Client: Which surface of the target, UPF0223 protein SERP0684 from Staphylococcus epidermidis, does this antibody Fv cover?

Target: MEYQYPLDLDWTNDEMMKVIHFFNKIENYYEASVKGDEVLNAYKNFKHIVPGKADEKQIFKEFENKSGYNSYKVVQEIKKNPNQTLFSKDFD

Starting design: VH: QVQLQESGPGLVKPSETLSLTCTVSGFDVLILAKHWVRQAPGKGLEWLGVIYGPSDTYYNTPFTSRLTISVDTSKNQFSLKLSSVTAADTAVYYCARTFRGYFDHWGQGTLVTVSS VL: EIVLTQSPDFQSVTPKEKVTITCRASQSVDKRLHWYQQKPDQSPKLLIKHASTLDSGIPSRFSGSGSGTDFTLTINSLEAEDAATYYCQQSVTLPYTFGQGTKLEIK

This is the structural model for those sequences.
């Protein structure tokens, strides 16, 4: 069984763990709740590793295909409410 | 087909460590939220903890000092270790997966008895 | 942290009757409230997700409603196979919590 977070072989182990940490915060949003500042902080670290919008869109799409979770939607909602604890309101 | 199955010893002595493994098929154990839930005989369901990814864990408050949940990606497994057990830890232990906060798949459950 | 209180704890019911089980949360859980059925010696089975959405394969006699703090599971025309214990569960915050359970028996 192969590892399924969207990863790039050119990343160092530290970079890889920061990308995974960002997606863990996306998972927290859908599975329970997450503090907005935690997501933004994780996203900032993710953007240092993946600065380009095209690469970001591709990585978010790969994660959504595996998890069913929309990272772009979460980041946009968190930016609107950065000082709150937030959770998904996707109810079908 | 998503499946989860618990395995491990059914009898554990007091003060020792309860150790269980959940073998997963039909999805990658590393992704999504993986949980342990238990049920003492004749009692309700008690949530123990969750792991996201390889190491992002949250444990229910009574268990923070005794519980460890971990992932073994090479075997597609995640595990529970509960240290310093007493008779109060006798329960059926379930591994389970959530999607959007609901448990969509459960293991069959395994009874662990803590007795001398 | 979030306490879920079900009512009743136990109910003996006649087949074909309408059964209502309630779940009250100690604080708002929005619609992040799910219902499970558990028969003896079996793992829980998902019935209702997000307050009102039936899981695939669940008979239409089951329905759920509510938002915030007050939730209801309804069995419209009880069948003998519905004798079980029912649990609500919230997923708005960790730790996840379950209601204490409601046991239904057939008269």
């Amino acid at each position: 069984m192969e590892y399924q977070y969207p990863l790039d072989l050119d990343w160092t182990n530290d970079e890889m763990m920061k990308v995974i940490h960002f997606f863990n915060k996306i998972e927290n949003y859908y599975e329970a709740s997450v503090k907005g500042d935690e997501v933004l902080n994780a996203y900032k670290n993710f953007k240092h590793i993946v600065p380009g919008k095209a690469d970001e869109k591709q990585i978010f799409k790969e994660f959504e295909n595996k998890s069913g979770y929309n990272s772009y939607k979460v980041v946009q909602e968190i930016k609107k409410n950065p000082n709150q604890t937030l959770f998904s309101k996707d109810f079908d | 087909q998503v499946q989860l199955q618990e395995s491990g010893p059914g009898l554990v002595k007091p003060s020792e460590t309860l150790s269980l493994t959940c073998t997963v098929s039909g999805f990658d154990v590393l992704i999504l939220a993986k949980h342990w839930v238990r049920q003492a005989p004749g009692k309700g369901l008690e949530w123990l903890g969750v792991i996201y990814g390889p190491s992002d864990t949250y444990y229910n408050t009574p268990f923070t000092s005794r519980l460890t949940i971990s992932v073994d990606t090479s075997k597609n497994q995640f595990s529970l270790k509960l240290s310093s057990v007493t008779a109060a830890d006798t329960a059926v232990y379930y591994c389970a997966r959530t999607f959007r906060g609901y448990f969509d798949h459960w293991g069959q459950g395994t009874l662990v008895t803590v007795s001398s | 942290e979030i306490v879920l209180t079900q009512s009743p704890d136990f109910q003996s019911v006649t087949p074909k009757e309408k059964v209502t089980i309630t779940c009250r949360a100690s604080q708002s859980v929005d619609k992040r409230l799910h219902w499970y059925q558990q028969k003896p010696d079996q793992s829980p089975k998902l019935l209702i997700k997000h307050a009102s959405t039936l899981d695939s394969g669940i008979p239409s006699r089951f329905s759920g409603s509510g938002s915030g703090t007050d939730f209801t599971l309804t069995i419209n025309s009880l069948e003998a196979e519905d004798a079980a214990t029912y649990y609500c569960q919230q997923s708005v915050t960790l730790p996840y919590t379950f209601g204490q359970g409601t046991k239904l028996e057939i008269k």

Consultant: It covers a helical face from I20 to E31, the adjoining loop, the patch around Y69, and stretches near both termini. Binder residues carry HC or LC for heavy or light chain, and numbering is sequential along each chain. All structures and outcomes here are computed, and none has been measured.

Client: In the first trial, is the effect of HC D56->N on affinity positive, negative, or null?

Consultant: Probably negative, by the prediction. In CDR-H2, the aspartate rests against target N24, which the asparagine only grazes. The two are similar in size, so the lost charge may matter, perhaps because target K25 is nearby. The starting design remains the running best.

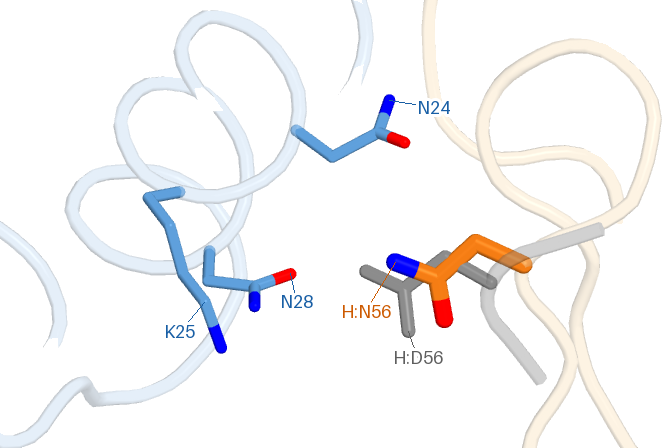
HC D56->N, with the old side chain gray, the new one orange, and target N24, K25 and N28 blue. Each close-up shows one of several predicted models, with close polar atoms joined by dashes; the text counts only contacts that most of the models share.

Client: Does HC Y52->T bring about stronger binding than that of the running best?

Consultant: No, predicted binding weakens sharply. This CDR-H2 tyrosine lies across target N24, E27 and E31. Threonine is presumably too short to cover that stretch of helix, but the variant cannot be placed reliably, so its contacts are unknown. The tyrosine stays.

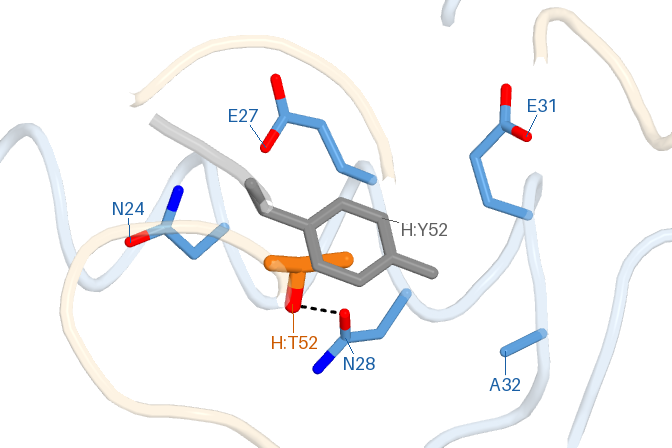
HC Y52->T, with target N24, E27, N28, E31 and A32.

Client: Does HC G101->K weaken or strengthen the association with the target?

Consultant: It is predicted to weaken it greatly. The glycine, in CDR-H3, hydrogen-bonds to target E31 through its backbone. With lysine, no trustworthy binding arrangement emerges. A long side chain may crowd this close approach or distort the loop, outweighing any attraction to the glutamate. The swap is dropped.

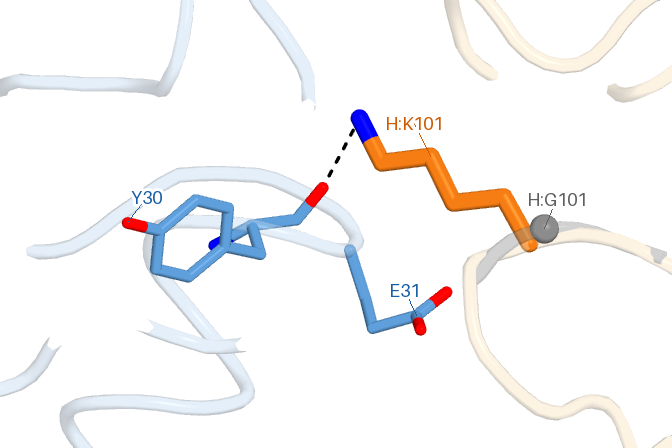
HC G101->K near target Y30 and E31, with the old binder laid onto the new pose.

Client: Any binding penalty from combining HC Y52->N, LC R32->G and LC Y96->H?

Consultant: Yes, a large predicted penalty, so none is kept. HC Y52 covers the helix, LC R32 in CDR-L1 bonds to the backbone of target Y30 and A32 while touching F87 and F91, and LC Y96 in CDR-L3 bonds to the backbone of target E31. Shortening all three plausibly removes much of that support. The new pose is uncertain, and the blame cannot be divided.

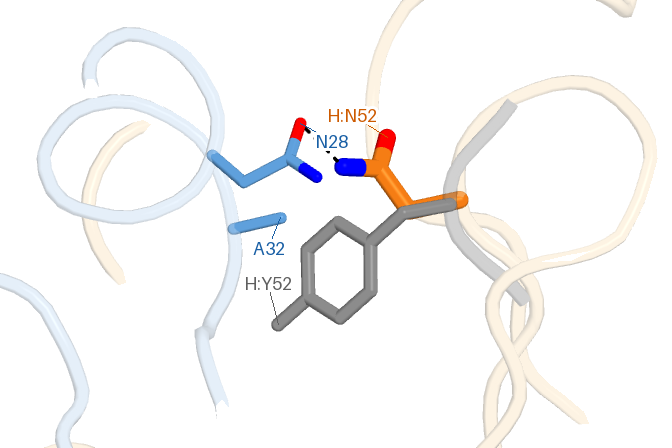
HC Y52->N near target N28 and A32, with the old binder superimposed on the new pose.

Client: Assess whether LC L94->G is likely to gain or lose affinity.

Consultant: It is expected to lose a great deal. The CDR-L3 leucine sits against target A32, and without it the binder has no dependable placement. Glycine offers no nonpolar side chain and may also loosen the loop. The leucine stays.

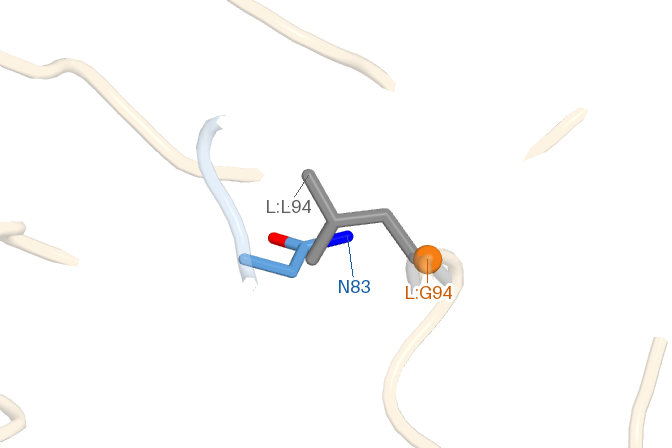
LC L94->G near target N83, with the old binder laid onto the new pose.

Client: Would HC T98->N bind more weakly than the running best, or more strongly?

Consultant: More weakly, the prediction says. The CDR-H3 threonine hydrogen-bonds to target E31, whereas asparagine hardly meets it. HC A33 and HC Y52 also lose their packing on that glutamate, and new bonds to target H21 and M1 apparently fail to compensate. The site seems to need the hydroxyl's particular geometry, and threonine is retained.

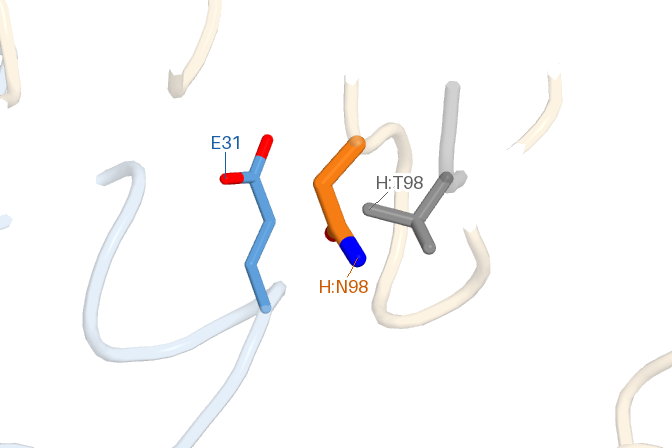
HC T98->N, with target E31.

Client: Is the effect of LC R32->L positive, negative, or null?

Consultant: Negative for predicted affinity. Leucine keeps the packing against target F87 and F91 but cannot make arginine's hydrogen bonds to the backbone of Y30 and A32. Bonds appear elsewhere, to target D90 and D92, yet the design still falls behind. That suggests arginine's polar tip matters as well as its bulk, and it stays.

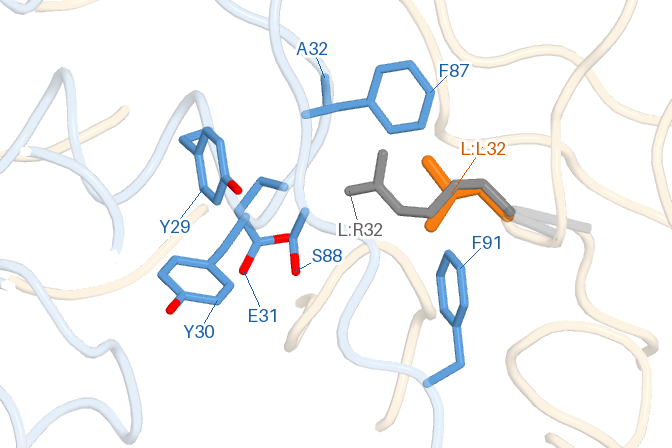
LC R32->L, with target residues including Y30, A32, F87 and F91.

Client: Do HC K34->R, HC S55->D and LC D55->E together bring about stronger binding?

Consultant: No, modelled binding weakens greatly, and the pose becomes unreliable. Beforehand, HC S55 in CDR-H2 only brushes target M17, while HC K34 in CDR-H1 and LC D55 in CDR-L2 make no lasting contact. The contacts do not explain the loss, and all three swaps are discarded.

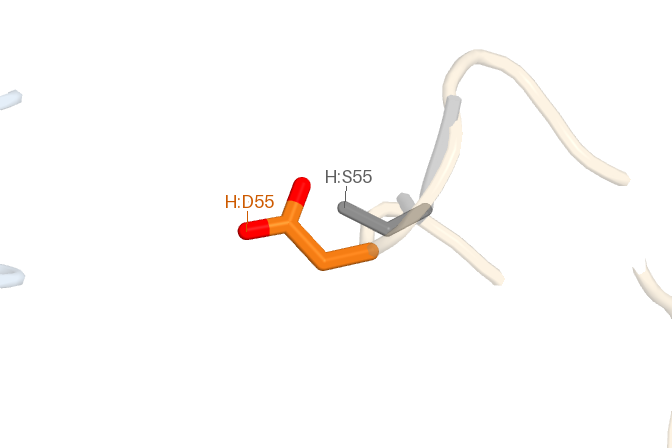
HC S55->D, with the old binder laid onto the new pose and no target residue close enough to draw.

Client: Does HC Y58->N weaken or strengthen the association?

Consultant: It strengthens the predicted association, and this variant becomes the running best. Neither residue at this CDR-H2 position touches the target consistently, so direct contacts give no explanation. A smaller side chain might let the loop settle differently, but that is conjecture.

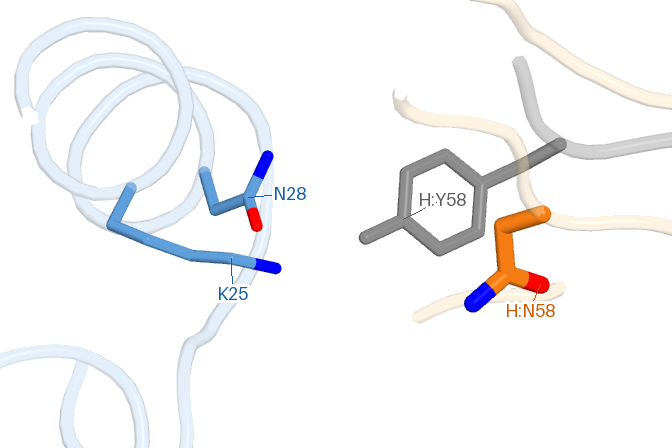
HC Y58->N, with target K25 and N28.

Client: Any binding penalty from LC D30->E?

Consultant: None predicted, and no bonus either. In CDR-L1, both acids lean on target F87 and form a salt bridge with K89, so the extra length seems tolerated. Elsewhere, HC R97 gains a salt bridge with target E2, and HC R100 loses its backbone bond to target Y69. The running best keeps aspartate.

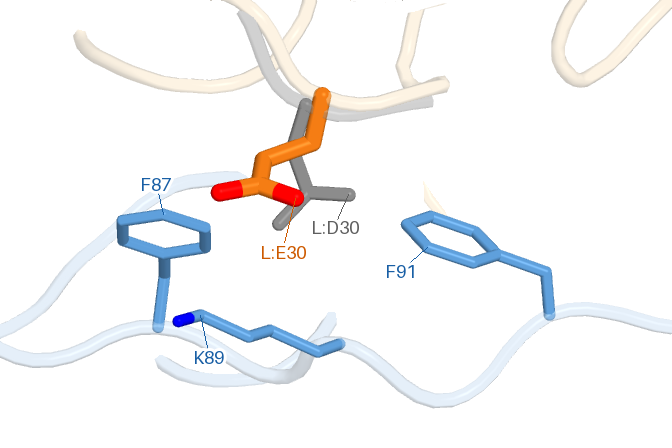
LC D30->E, with target F87, K89 and F91.

Client: Is HC L32->R likely to gain or lose affinity?

Consultant: It is expected to gain, and the swap is carried forward. In the running best, this CDR-H1 leucine makes only glancing contact with target E27. Arginine forms a salt bridge with target E2 and lies against Y3, so its reach and charge appear to suit the N-terminal stretch. HC R97 also pairs with E2, though that brings no net gain in the previous trial.

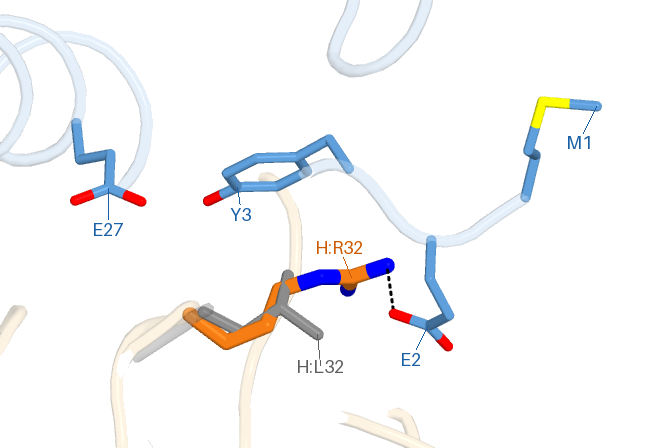
HC L32->R, with target M1, E2, Y3 and E27.

Client: Would a variant with HC R32->G, HC S55->T and HC F99->Y bind more weakly or more strongly?

Consultant: More strongly, as modelled, making it the running best. HC G32 gives up arginine's contacts with target E2 and Y3, but its backbone hydrogen-bonds to Y5. HC T55 just reaches target M17, where serine in the preceding design has no stable contact. In CDR-H3, HC Y99 keeps the ring's packing on target Y3 and Y69, adds M1, and bonds to the backbone of S67. Glycine may allow a closer backbone approach, but this trial cannot credit any single swap.

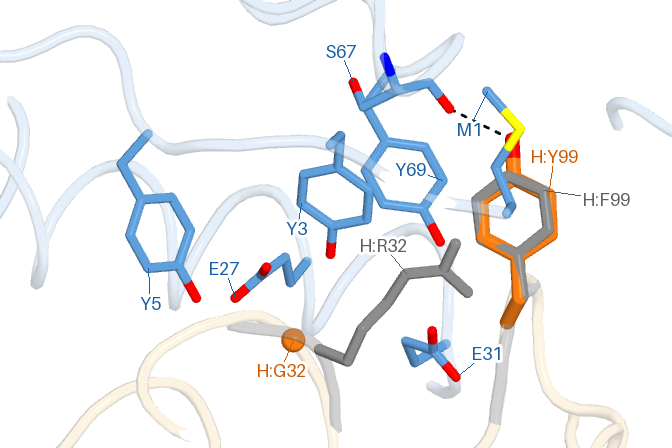
HC F99->Y and HC R32->G, with target residues including M1, Y3, Y5, S67 and Y69.

Client: Is the effect of HC I31->N positive, negative, or null?

Consultant: Negative for computed affinity. The CDR-H1 isoleucine nestles against target Y3, Q4 and Y5. Asparagine adds bonds to the backbone of target E2 and Q4 but lets go of Y5. HC G32 also loses its bond to Y5, and HC Y52 comes off target N24 and N28. The nonpolar side chain seems to hold the loops in a better position, and it stays.

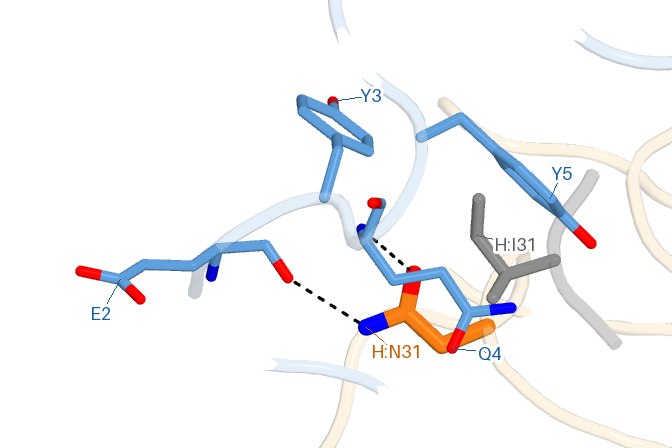
HC I31->N, with target E2, Y3, Q4 and Y5.

Client: Does HC Y99->F bring about stronger binding than that of the running best?

Consultant: No; predicted binding roughly matches it, so tyrosine remains. Phenylalanine loses the hydrogen bond to target S67 but still touches it, along with M1, Y3 and Y69. The ring therefore appears to matter more than the hydroxyl, and the earlier joint gain more likely comes from HC G32, HC T55 or both.

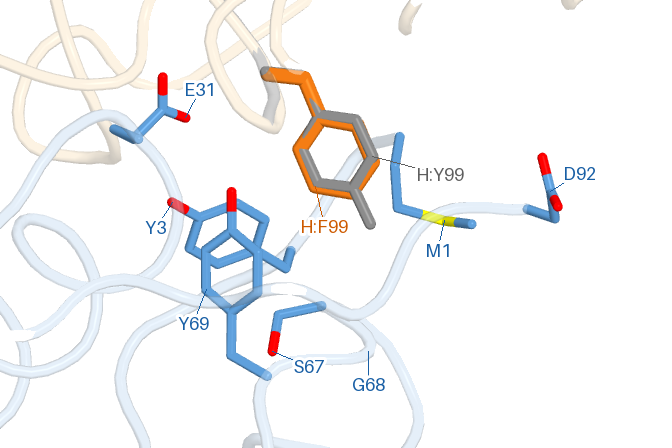
HC Y99->F, with target residues including M1, Y3, S67 and Y69.

Client: Which design is best overall?

Consultant: The one carrying HC L32->G, HC S55->T, HC Y58->N and HC F99->Y, with the light chain unchanged. Its predicted binding is far better than the starting design's, and its interface is modelled with confidence.

Final design: VH: QVQLQESGPGLVKPSETLSLTCTVSGFDVLIGAKHWVRQAPGKGLEWLGVIYGPTDTNYNTPFTSRLTISVDTSKNQFSLKLSSVTAADTAVYYCARTYRGYFDHWGQGTLVTVSS VL: EIVLTQSPDFQSVTPKEKVTITCRASQSVDKRLHWYQQKPDQSPKLLIKHASTLDSGIPSRFSGSGSGTDFTLTINSLEAEDAATYYCQQSVTLPYTFGQGTKLEIK

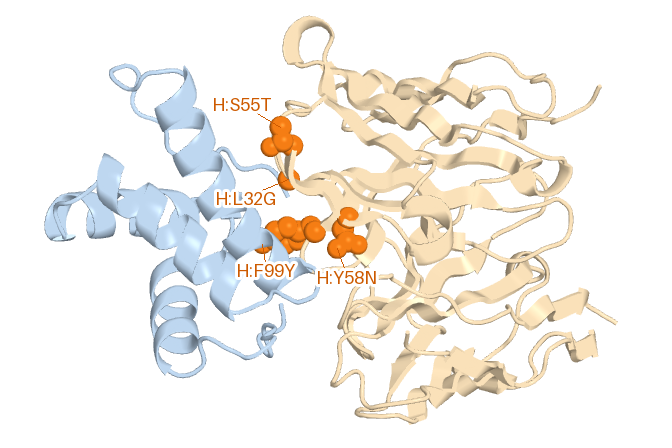
The whole final complex, with the target pale blue, the binder pale orange, and side chains that differ from the start as orange spheres.

Client: What does this target want from a binder?

Consultant: The predictions favor a close fit around target E31: an aromatic ring at HC 52, threonine at HC 98, glycine at HC 101, and leucine at LC 94 against neighboring A32. LC Y96 also bonds there, though it is never changed alone. Toward the target's C-terminus, they favor arginine at LC 32, which combines packing with hydrogen bonds to the target backbone, and accept either acid at LC 30.

At the target's N-terminus, they favor nonpolar isoleucine at HC 31 and either phenylalanine or tyrosine at HC 99. At HC 32, arginine beats leucine, and glycine does better still alongside its companion swaps. Asparagine is preferred to tyrosine at HC 58 for unclear reasons, and aspartate is probably worth keeping at HC 56. The predictions argue against shrinking the central packing residues, adding bulk at HC 101, or trading the fit against target E31 and Y5 for hydrogen bonds elsewhere.